Target sequence, UspA from Rhodobacterales: MFNNITIGIDGSDHCWRALVIACDLAQRYTAQVHIIHVPEIPPSAMAMGVGAIDVPVDMEQIMRAGQAIMADAATRAREHGIEPSSQIVRLGIPSTEIIQVVESTGSDLVVTGRRGRGGVASLLLGSTSQKIAHDAPCACLTVK

Starting sequence, a 63-residue minibinder: DIEDQTEYTPDPNGRLVAKAQIDPDVYLYLKNSKSRAAALAEVKEIYPVLMPIIRRVDAEENQ

Predicted structure:
């Protein structure tokens, strides 16, 4: 049924459920697994009249943190019997970058998880999952 | 029954999208089916594989 599975991770405790489901599906279908992580970029401090605050964004630290999340994901995949065929950390809009990986890998399933921080973060991830479900050229599994 | 938990919508490209609620928190979206019958057949093929995986993962979380 499936030959290439892309799994989007965000580093939250809840994304690991989605990862394990994806790994078990990959074992059942003998599929390759492609892990993608798109790090969040915190909003810049906005300049506001008198008292503007300029908070620099350290892109190297964001990428290092993203690579650490990916290393954890790869470790977890290996614990579930899967050697990832791809481990991709990419800056950008999560839905856009995940769909791009689906296309470049020829994935026939994309799996996305819910962010575990709750509240507003859950709504943002839900919006990303719905956009992927609508726009991805393949089957989609959303794990909340 | 998975058939009762599956919805069908056309997308802007004219494909039939089947949205199956496998579990309260897990949805499967299947695209490129030409009919509801074909879409449901794909759901019914995947469901017996996917459901045991979800139940096992959830049972491990509750330990």
């Amino acid at each position: 049924m499936f030959n290439n599975i892309t799994i989007g991770i965000d580093g939250s405790d809840h994304c690991w459920r989605a990862l394990v489901i994806a790994c078990d599906l990959a074992q059942r279908y003998t599929a390759q697994v492609h892990i993608i992580h798109v790090p969040e970029i915190p909003p810049s401090a906005m300049a506001m009249g008198v008292g503007a605050i300029d908070v620099p964004v350290d892109m190297e630290q964001i990428m290092r943190a993203g690579q650490a999340i990916m290393a954890d994901a790869a470790t977890r995949a290996r614990e579930h019997g899967i050697e990832p065929s791809s481990q991709i950390v990419r800056l950008g809009i999560p839905s856009t970058e995940i769909i791009q990986v689906v296309e470049s890998t020829g994935s026939d399933l994309v799996v996305t998880g819910r962010r575990g921080r709750g509240g507003v973060a859950s709504l943002l991830l839900g919006s990303t999952s719905q956009k992927i479900a609508h726009d991805a050229p393949c089957a989609c599994l959303t794990v909340k | 029954d998975i058939e009762d938990q599956t919805e069908y919508t056309p997308d802007p490209n004219g494909r039939l999208v089947a949205k199956a609620q496998i579990d309260p928190d897990v949805y499967l979206y299947l695209k490129n089916s030409k009919s509801r019958a074909a879409a449901l057949a794909e759901v019914k093929e995947i469901y017996p594989v996917l459901m045991p995986i979800i139940r096992r993962v959830d049972a491990e979380e509750n330990q």

The site on UspA has two adjoining parts. The binder's third strand pairs with the target strand around Cys140 to Val143, while the binder's helix lies against the target helix running through Arg17 to Tyr29. Target Phe2, Ile21, Leu25 and Leu141 offer nonpolar surface, and target Arg17 and Asp24 offer charges.

However plausible, all structures and binding effects here are computed rather than measured. Every change is in the binder, and each variant is built on and compared with the reference, the best design so far.

## Positions 30 and 50

Problem: Predict the outcome of Leu30Ala with Leu50Phe on complex formation.

Solution: Complex formation is predicted to be strongly disfavoured, so the starting design remains the reference. Binder Leu50, in the helix, rests against target Leu25 and Leu141. Phenylalanine keeps both and also reaches target Phe2 and Leu109, while alanine at strand position 30 loses a faint contact with target Ala139. The ring may be too bulky, or the alanine may undermine the binder's own packing.

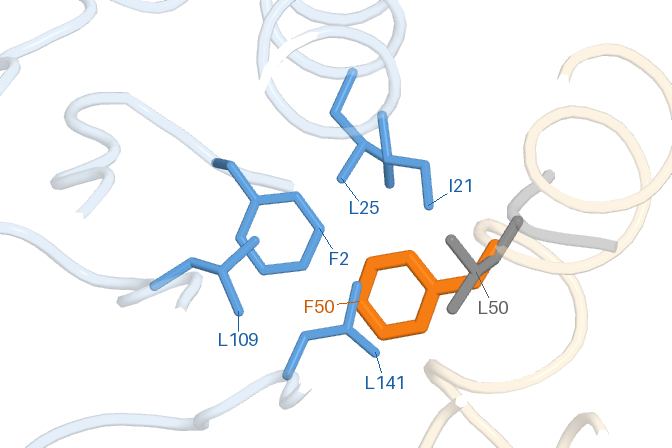
Leu50Phe among target Phe2, Leu25, Leu109 and Leu141, with the old side chain in gray, the new one in orange and target residues in blue. In every panel, a dashed line is a polar contact in that particular model; the text goes by what most predictions agree on, which may be fewer bonds.

## Positions 25 and 50

Problem: Could Asp25Ile with Leu50Arg weaken the interaction with the target?

Solution: Yes, it likely weakens it greatly. In the reference, binder loop residue Asp25 forms a backbone hydrogen bond with target Lys144, and binder Leu50 meets target Leu25 and Leu141. The variant cannot be placed reliably on the target, so its contacts are unknown. Burying a charge between leucines is a plausible cause, though the loop change may contribute.

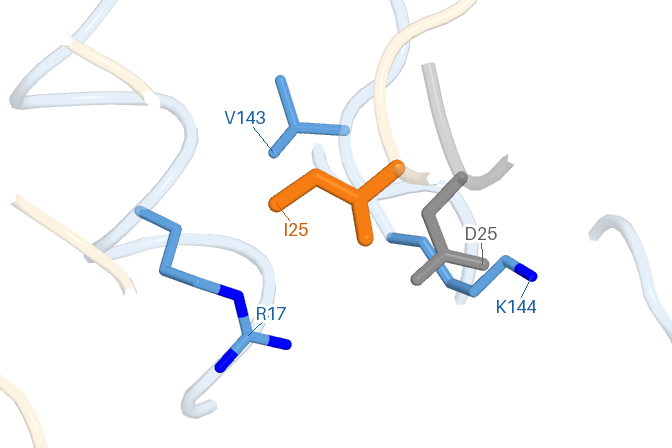
Asp25Ile with target Arg17, Val143 and Lys144.

## Positions 1 and 27

Problem: Is the variant with Asp1Ser and Tyr27Thr predicted to be an improvement on the reference?

Solution: Yes, an improvement, and it becomes the reference. Binder position 1 has no lasting target contact before or after, and position 27 keeps its backbone hydrogen bond with target Thr142. Elsewhere, binder Asn32 gains a hydrogen bond to the backbone of target Pro137. Threonine's branched side chain suits strands and may steady the pairing, but neither change is tested alone.

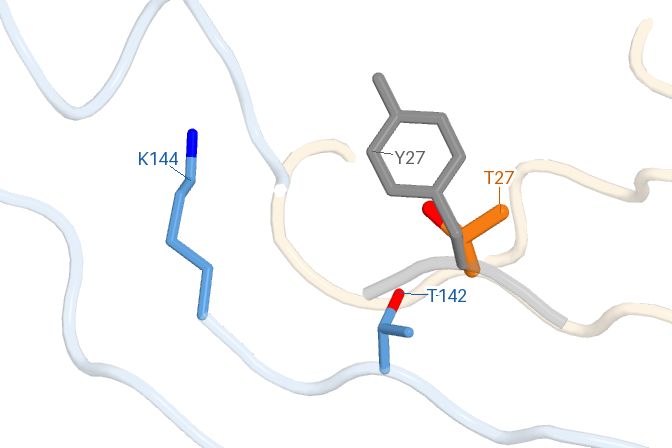
Tyr27Thr beside target Thr142 and Lys144.

## Position 28

Problem: Describe the predicted binding consequence of Leu28Phe.

Solution: None. This binder strand residue still meets target Leu141, and the ring adds target Phe2 and Ala139. Meanwhile, binder Asn32 loses its bond to target Pro137, and binder Val57 parts from target Ile21. There seems to be room for a larger nonpolar group but no net reward, so leucine stays.

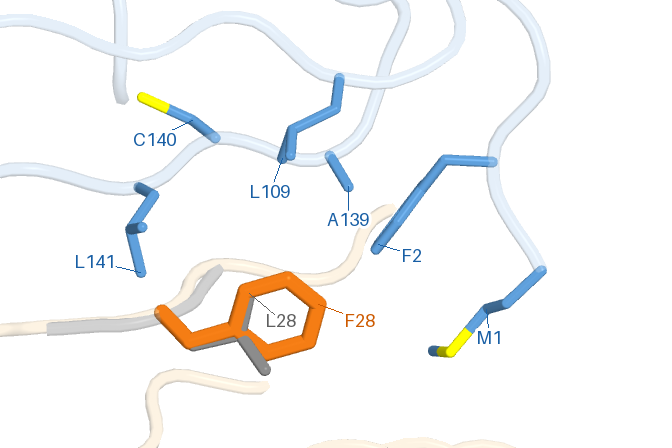
Leu28Phe with target Phe2, Ala139 and Leu141.

## Positions 23 and 26

Problem: What's the likely effect of Asp23Trp with Val26His?

Solution: Likely a large loss in binding. Binder Val26 covers target Leu141 and Val143. Histidine leaves target Leu141 and bonds to the backbone of target Lys144, which loses its backbone bond with binder Asp25. Tryptophan at position 23 gives up a marginal contact with target Arg17. The polar ring may disturb this end of the strand pairing, although the tryptophan could share the blame.

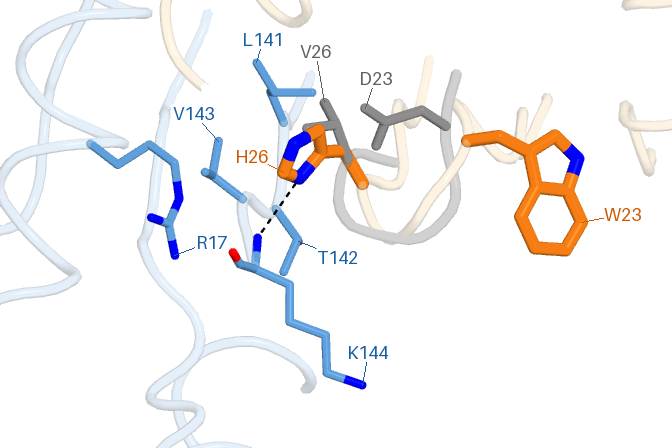
Val26His and Asp23Trp with target Arg17, Leu141, Val143 and Lys144.

## Positions 50 and 58

Problem: Is the variant with Leu50His and Asp58Leu a poorer binder than the reference?

Solution: Yes, it is predicted to be a poorer binder. Binder His50 keeps target Leu25 and hydrogen-bonds to target Tyr29, but no longer reaches target Leu141. Further along the helix, Leu58 touches target Arg17 where aspartate forms a salt bridge. The new hydrogen bond apparently cannot repay the lost nonpolar contact, the lost charge pair, or both.

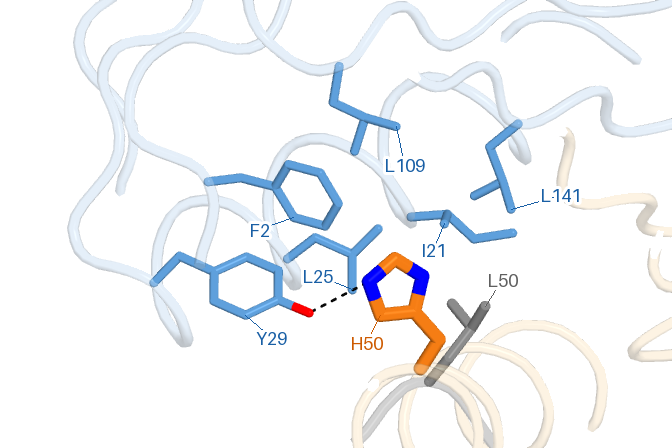
Leu50His among target Leu25, Tyr29 and Leu141.

## Position 42

Problem: Predict the outcome of Glu42Arg on complex formation.

Solution: Complex formation is predicted to be favoured, and this variant becomes the reference. Neither side chain at this helix position keeps contact with the target. Elsewhere, binder Glu61 gains a salt bridge with target Arg17, while binder Tyr29 and Asn32 lose contacts with target Thr142 and Pro137, respectively. These shifts do not clearly explain the gain; the charge reversal may act through the binder's fold or overall charge.

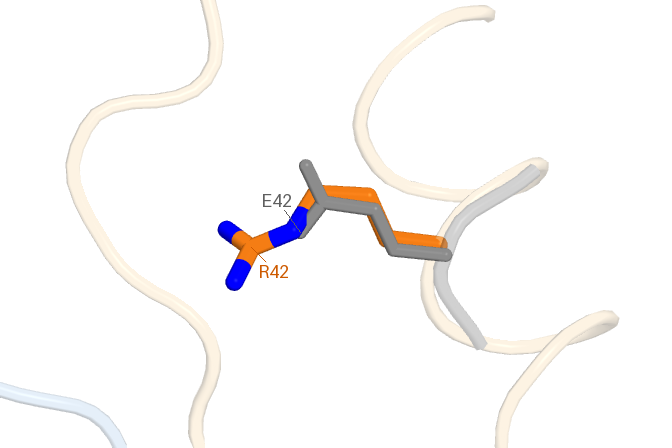
Glu42Arg, with no target residue near enough to be drawn.

## Positions 46 and 61

Problem: Could Ile46Gln with Glu61Asn weaken the interaction with the target?

Solution: Yes, it likely weakens it severely. Binder Ile46, in the helix, lies against target Met1 and Phe2, and polar glutamine holds neither. Asparagine at position 61 reduces the salt bridge with target Arg17 to a glancing touch. A nonpolar contact and a charge pair disappear together, so either could matter.

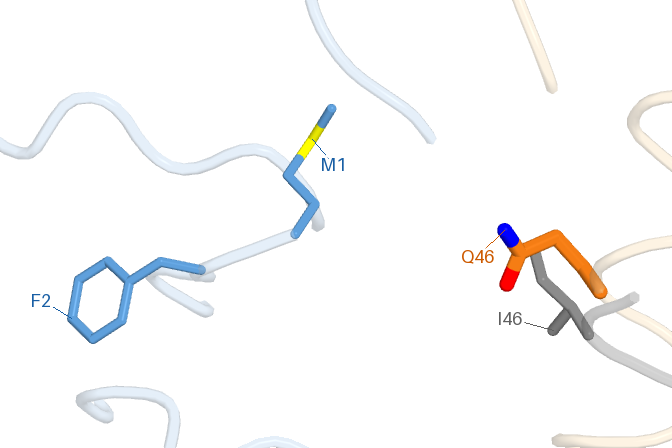
Ile46Gln beside target Met1 and Phe2.

## Positions 26 and 31

Problem: Is the variant with Val26Gln and Lys31Trp predicted to improve on the reference?

Solution: No, it is a large step backward. Binder Gln26 keeps target Val143 but loses target Leu141. At the strand's other end, binder Lys31 hydrogen-bonds to the backbone of target Ala133 and Ala136. Tryptophan retains only the latter bond and leans on target Ala136, Pro137 and Cys138. The strand probably sits less securely at one or both ends.

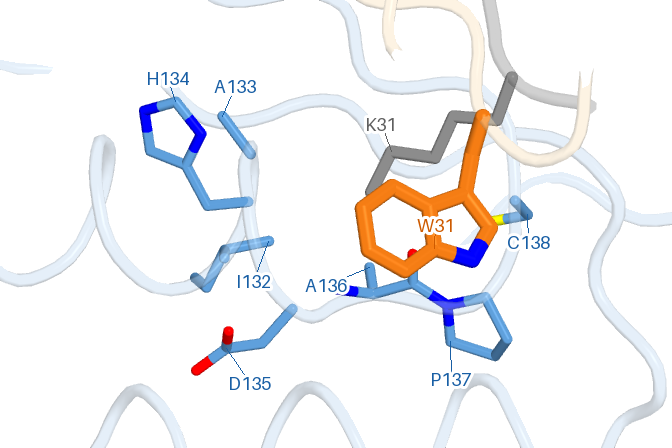
Lys31Trp with target Ala133, Ala136, Pro137 and Cys138.

## Position 49

Problem: Describe the predicted binding consequence of Val49Ala.

Solution: Decline. Binder Val49 reaches from the helix to target Arg28 and Tyr29, whereas alanine reaches only the tyrosine. Arginine's long carbon stem can serve as a packing surface, and valine's extra methyl groups probably help fill the space between the helices.

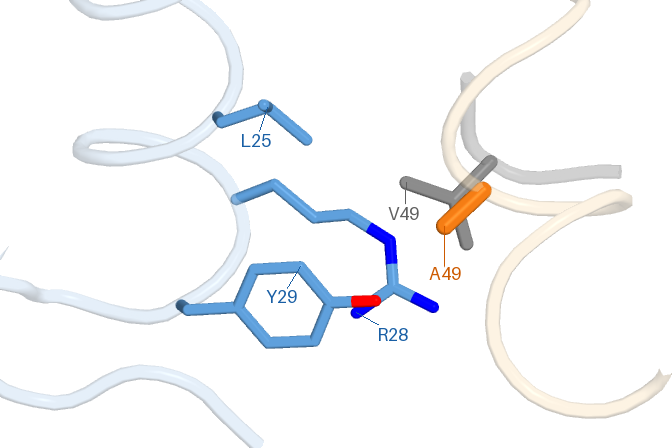
Val49Ala beside target Leu25, Arg28 and Tyr29.

## Positions 58 and 61

Problem: What's the likely effect of Asp58His with Glu61Arg?

Solution: Likely no real change, and the reference stands. Both binder acids give up their salt bridges with target Arg17: histidine only grazes it, and the new arginine puts a like charge against it. However, binder Asp25 gains a salt bridge with that same residue, and binder Val57 also contacts it. This may compensate, or these charge pairs may simply contribute little.

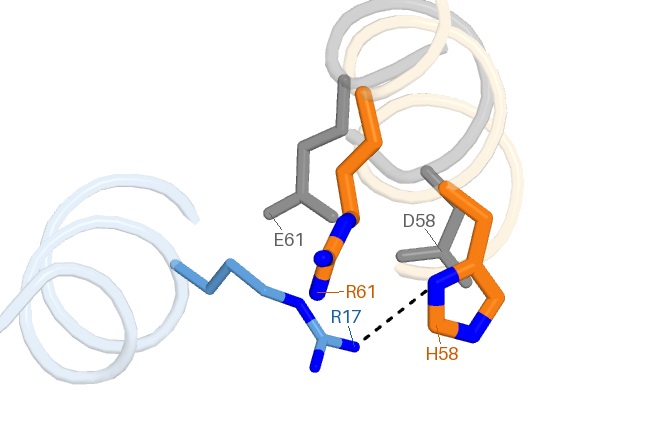
Glu61Arg and Asp58His around target Arg17.

## Position 30

Problem: Is the Leu30Phe variant a poorer binder than the reference?

Solution: Yes, it is expected to be poorer. Binder Leu30 only brushes target Ala139, while phenylalanine settles against target Phe2 and Ala139. Binder Lys31 also gains a hydrogen bond to the backbone of target Ile132. These added contacts do not explain the decline; perhaps the ring crowds the binder's own structure.

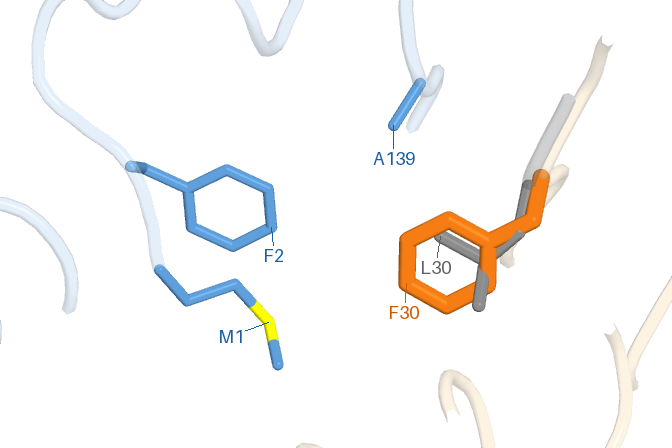
Leu30Phe with target Met1, Phe2 and Ala139.

## Position 56

Problem: Predict the outcome of Arg56Lys on complex formation.

Solution: It is predicted to leave complex formation essentially unaffected, so arginine stays. Either side chain forms a salt bridge from the binder helix to target Asp24, suggesting that both positive groups serve. Binder Glu61 loses its bridge with target Arg17 at no evident cost.

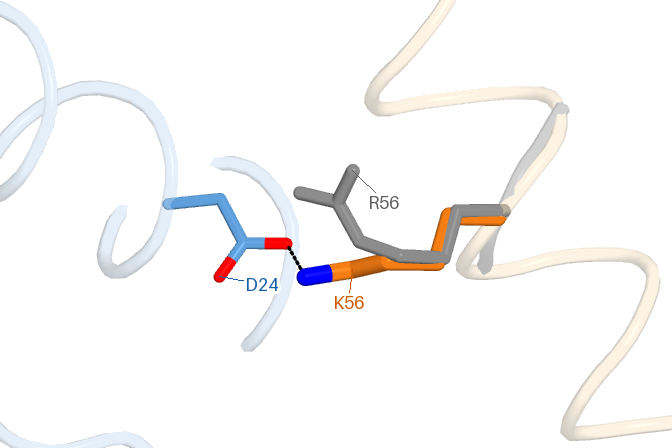
Arg56Lys beside target Asp24.

## Positions 27 and 31

Problem: Could Thr27Trp with Lys31Phe weaken the interaction with the target?

Solution: Yes, it likely weakens it a great deal. Binder Trp27 preserves the backbone bond with target Thr142. Binder Phe31 rests on target Pro137 and Cys138, but its ring cannot donate lysine's hydrogen bonds to target Ala133 and Ala136. That loss probably hurts, and replacing the strand-friendly threonine may add to it.

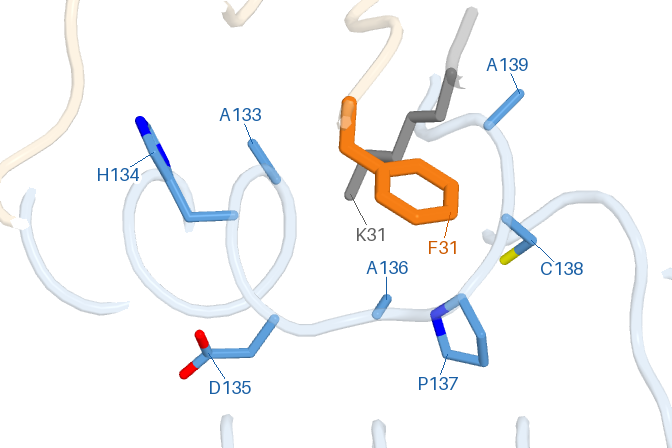
Lys31Phe with target Ala133, Ala136, Pro137 and Cys138.

## Position 46

Problem: Is the Ile46Val variant predicted to be an improvement on the reference?

Solution: No, it is roughly equal, and isoleucine stays. Valine is a carbon smaller but still contacts target Met1 and Phe2. Set beside the glutamine variant, this suggests that nonpolar character matters more here than exact size.

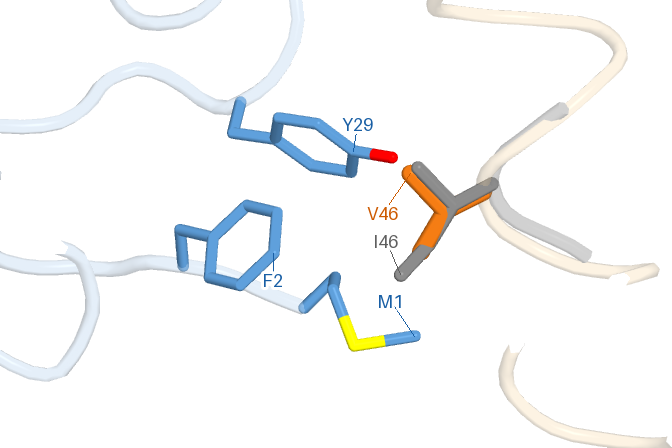
Ile46Val with target Met1, Phe2 and Tyr29.

## Position 29

Problem: Describe the predicted binding consequence of Tyr29Ile.

Solution: None. Like binder Tyr29, isoleucine lies against target Ala133 and Cys140 and keeps the backbone hydrogen bond with the cysteine. The ring and hydroxyl appear dispensable when another nonpolar, strand-friendly residue covers the same surface. The reference is unchanged.

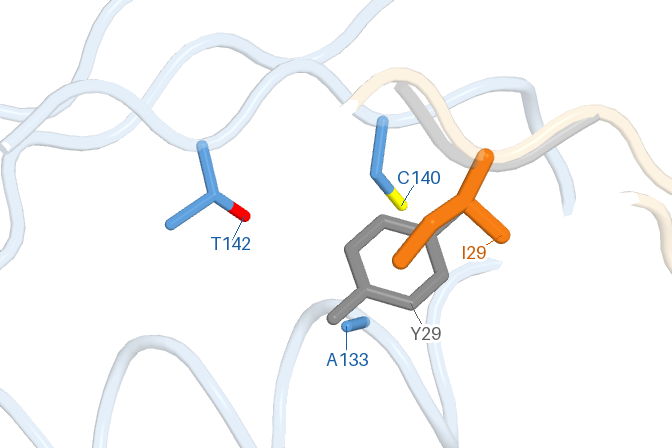
Tyr29Ile beside target Ala133, Cys140 and Thr142.

## Position 31

Problem: What's the likely effect of Lys31Val?

Solution: Likely a loss in binding. Valine touches target Cys138 but forfeits the hydrogen bonds to the backbone of target Ala133 and Ala136. These lie where a target helix ends, and exposed carbonyl oxygens in such places suit a positive hydrogen-bond donor. This lone change supports the inference that losing lysine also hurts the tryptophan and phenylalanine variants.

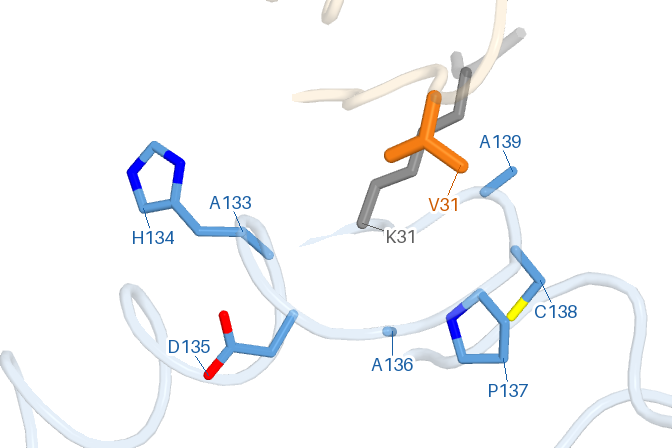
Lys31Val with target Ala133, Ala136 and Cys138.

## Positions 50 and 53

Problem: Is the variant with Leu50Ser and Ile53Thr a poorer binder than the reference?

Solution: Yes, it is predicted to be far poorer. Binder Ser50 loses target Leu141 and scarcely reaches target Leu25. One helical turn away, Thr53 keeps target Ile21 and Asp24 and hydrogen-bonds to the aspartate, but loses target Leu25. Together, the smaller polar residues probably leave the nonpolar centre of the site poorly covered.

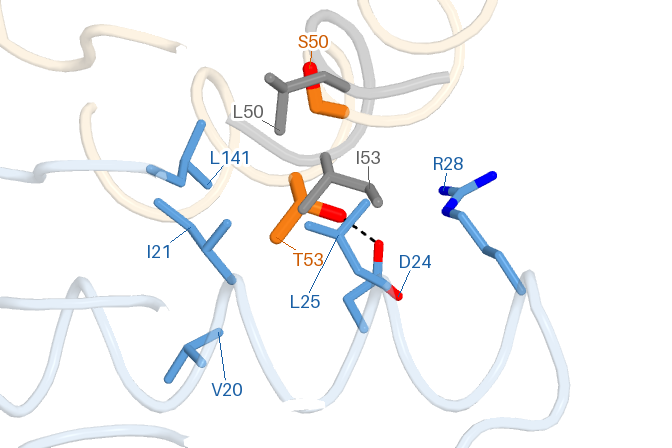
Ile53Thr and Leu50Ser with target Ile21, Asp24, Leu25 and Leu141.

## Positions 27 and 35

Problem: Predict the outcome of Thr27Tyr with Ser35Asn on complex formation.

Solution: Complex formation is predicted to be disfavoured. Binder position 27 keeps its backbone bond with target Thr142, and loop position 35 has no lasting target contact either way. Elsewhere, binder Tyr29 regains target Thr142, and binder Glu61 loses its bridge with target Arg17. The contacts explain little, but the result fits the earlier hint that threonine suits position 27 better than tyrosine.

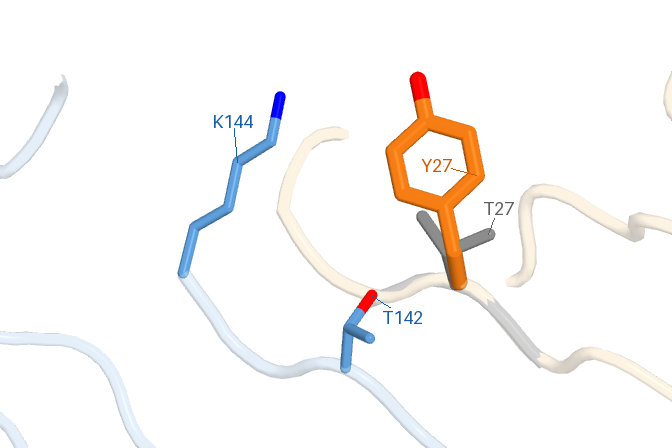
Thr27Tyr beside target Thr142 and Lys144.

## The best design and what the predictions favour

The best design carries Asp1Ser, Tyr27Thr and Glu42Arg. Its interface is confidently modelled, and it is predicted to bind far better than the starting design.

Final sequence: SIEDQTEYTPDPNGRLVAKAQIDPDVTLYLKNSKSRAAALARVKEIYPVLMPIIRRVDAEENQ

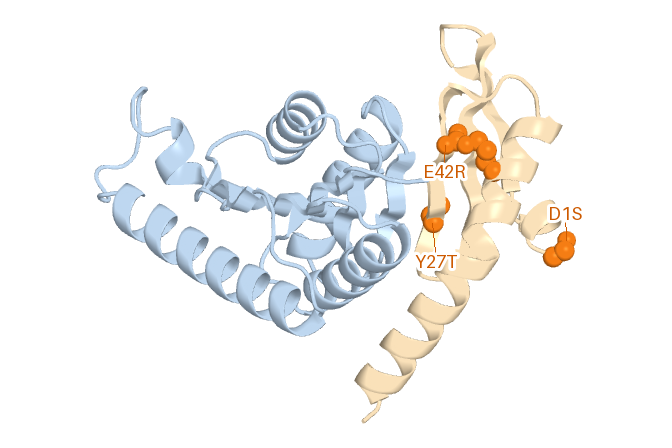
The whole final complex, with the target in pale blue, the binder in pale orange and side chains that differ from the start as orange spheres.

The predictions favour a binder whose backbone pairs with target Cys140, Thr142 and Lys144. Along that binder strand, they favour valine at 26 against target Leu141 and Val143, leucine at 30, and lysine at 31 to bond with the backbone of target Ala133 and Ala136. Threonine appears preferable at 27, although positions 26 and 27 are only changed alongside others. Position 28 accepts leucine or phenylalanine, and 29 accepts tyrosine or isoleucine.

On the binder helix, they favour medium-sized aliphatic side chains: isoleucine or valine at 46 for target Met1 and Phe2, valine at 49, leucine at 50 spanning target Leu25 and Leu141, and isoleucine at 53. The evidence for 50 and 53 comes from paired changes. Arginine or lysine at 56 serves target Asp24, while the charges facing target Arg17 seem more negotiable.

The predictions argue against polar or undersized residues over the nonpolar centre, aromatic rings at binder positions 30 and 50, and trading the hydrogen bonds of binder Lys31 for nonpolar contact.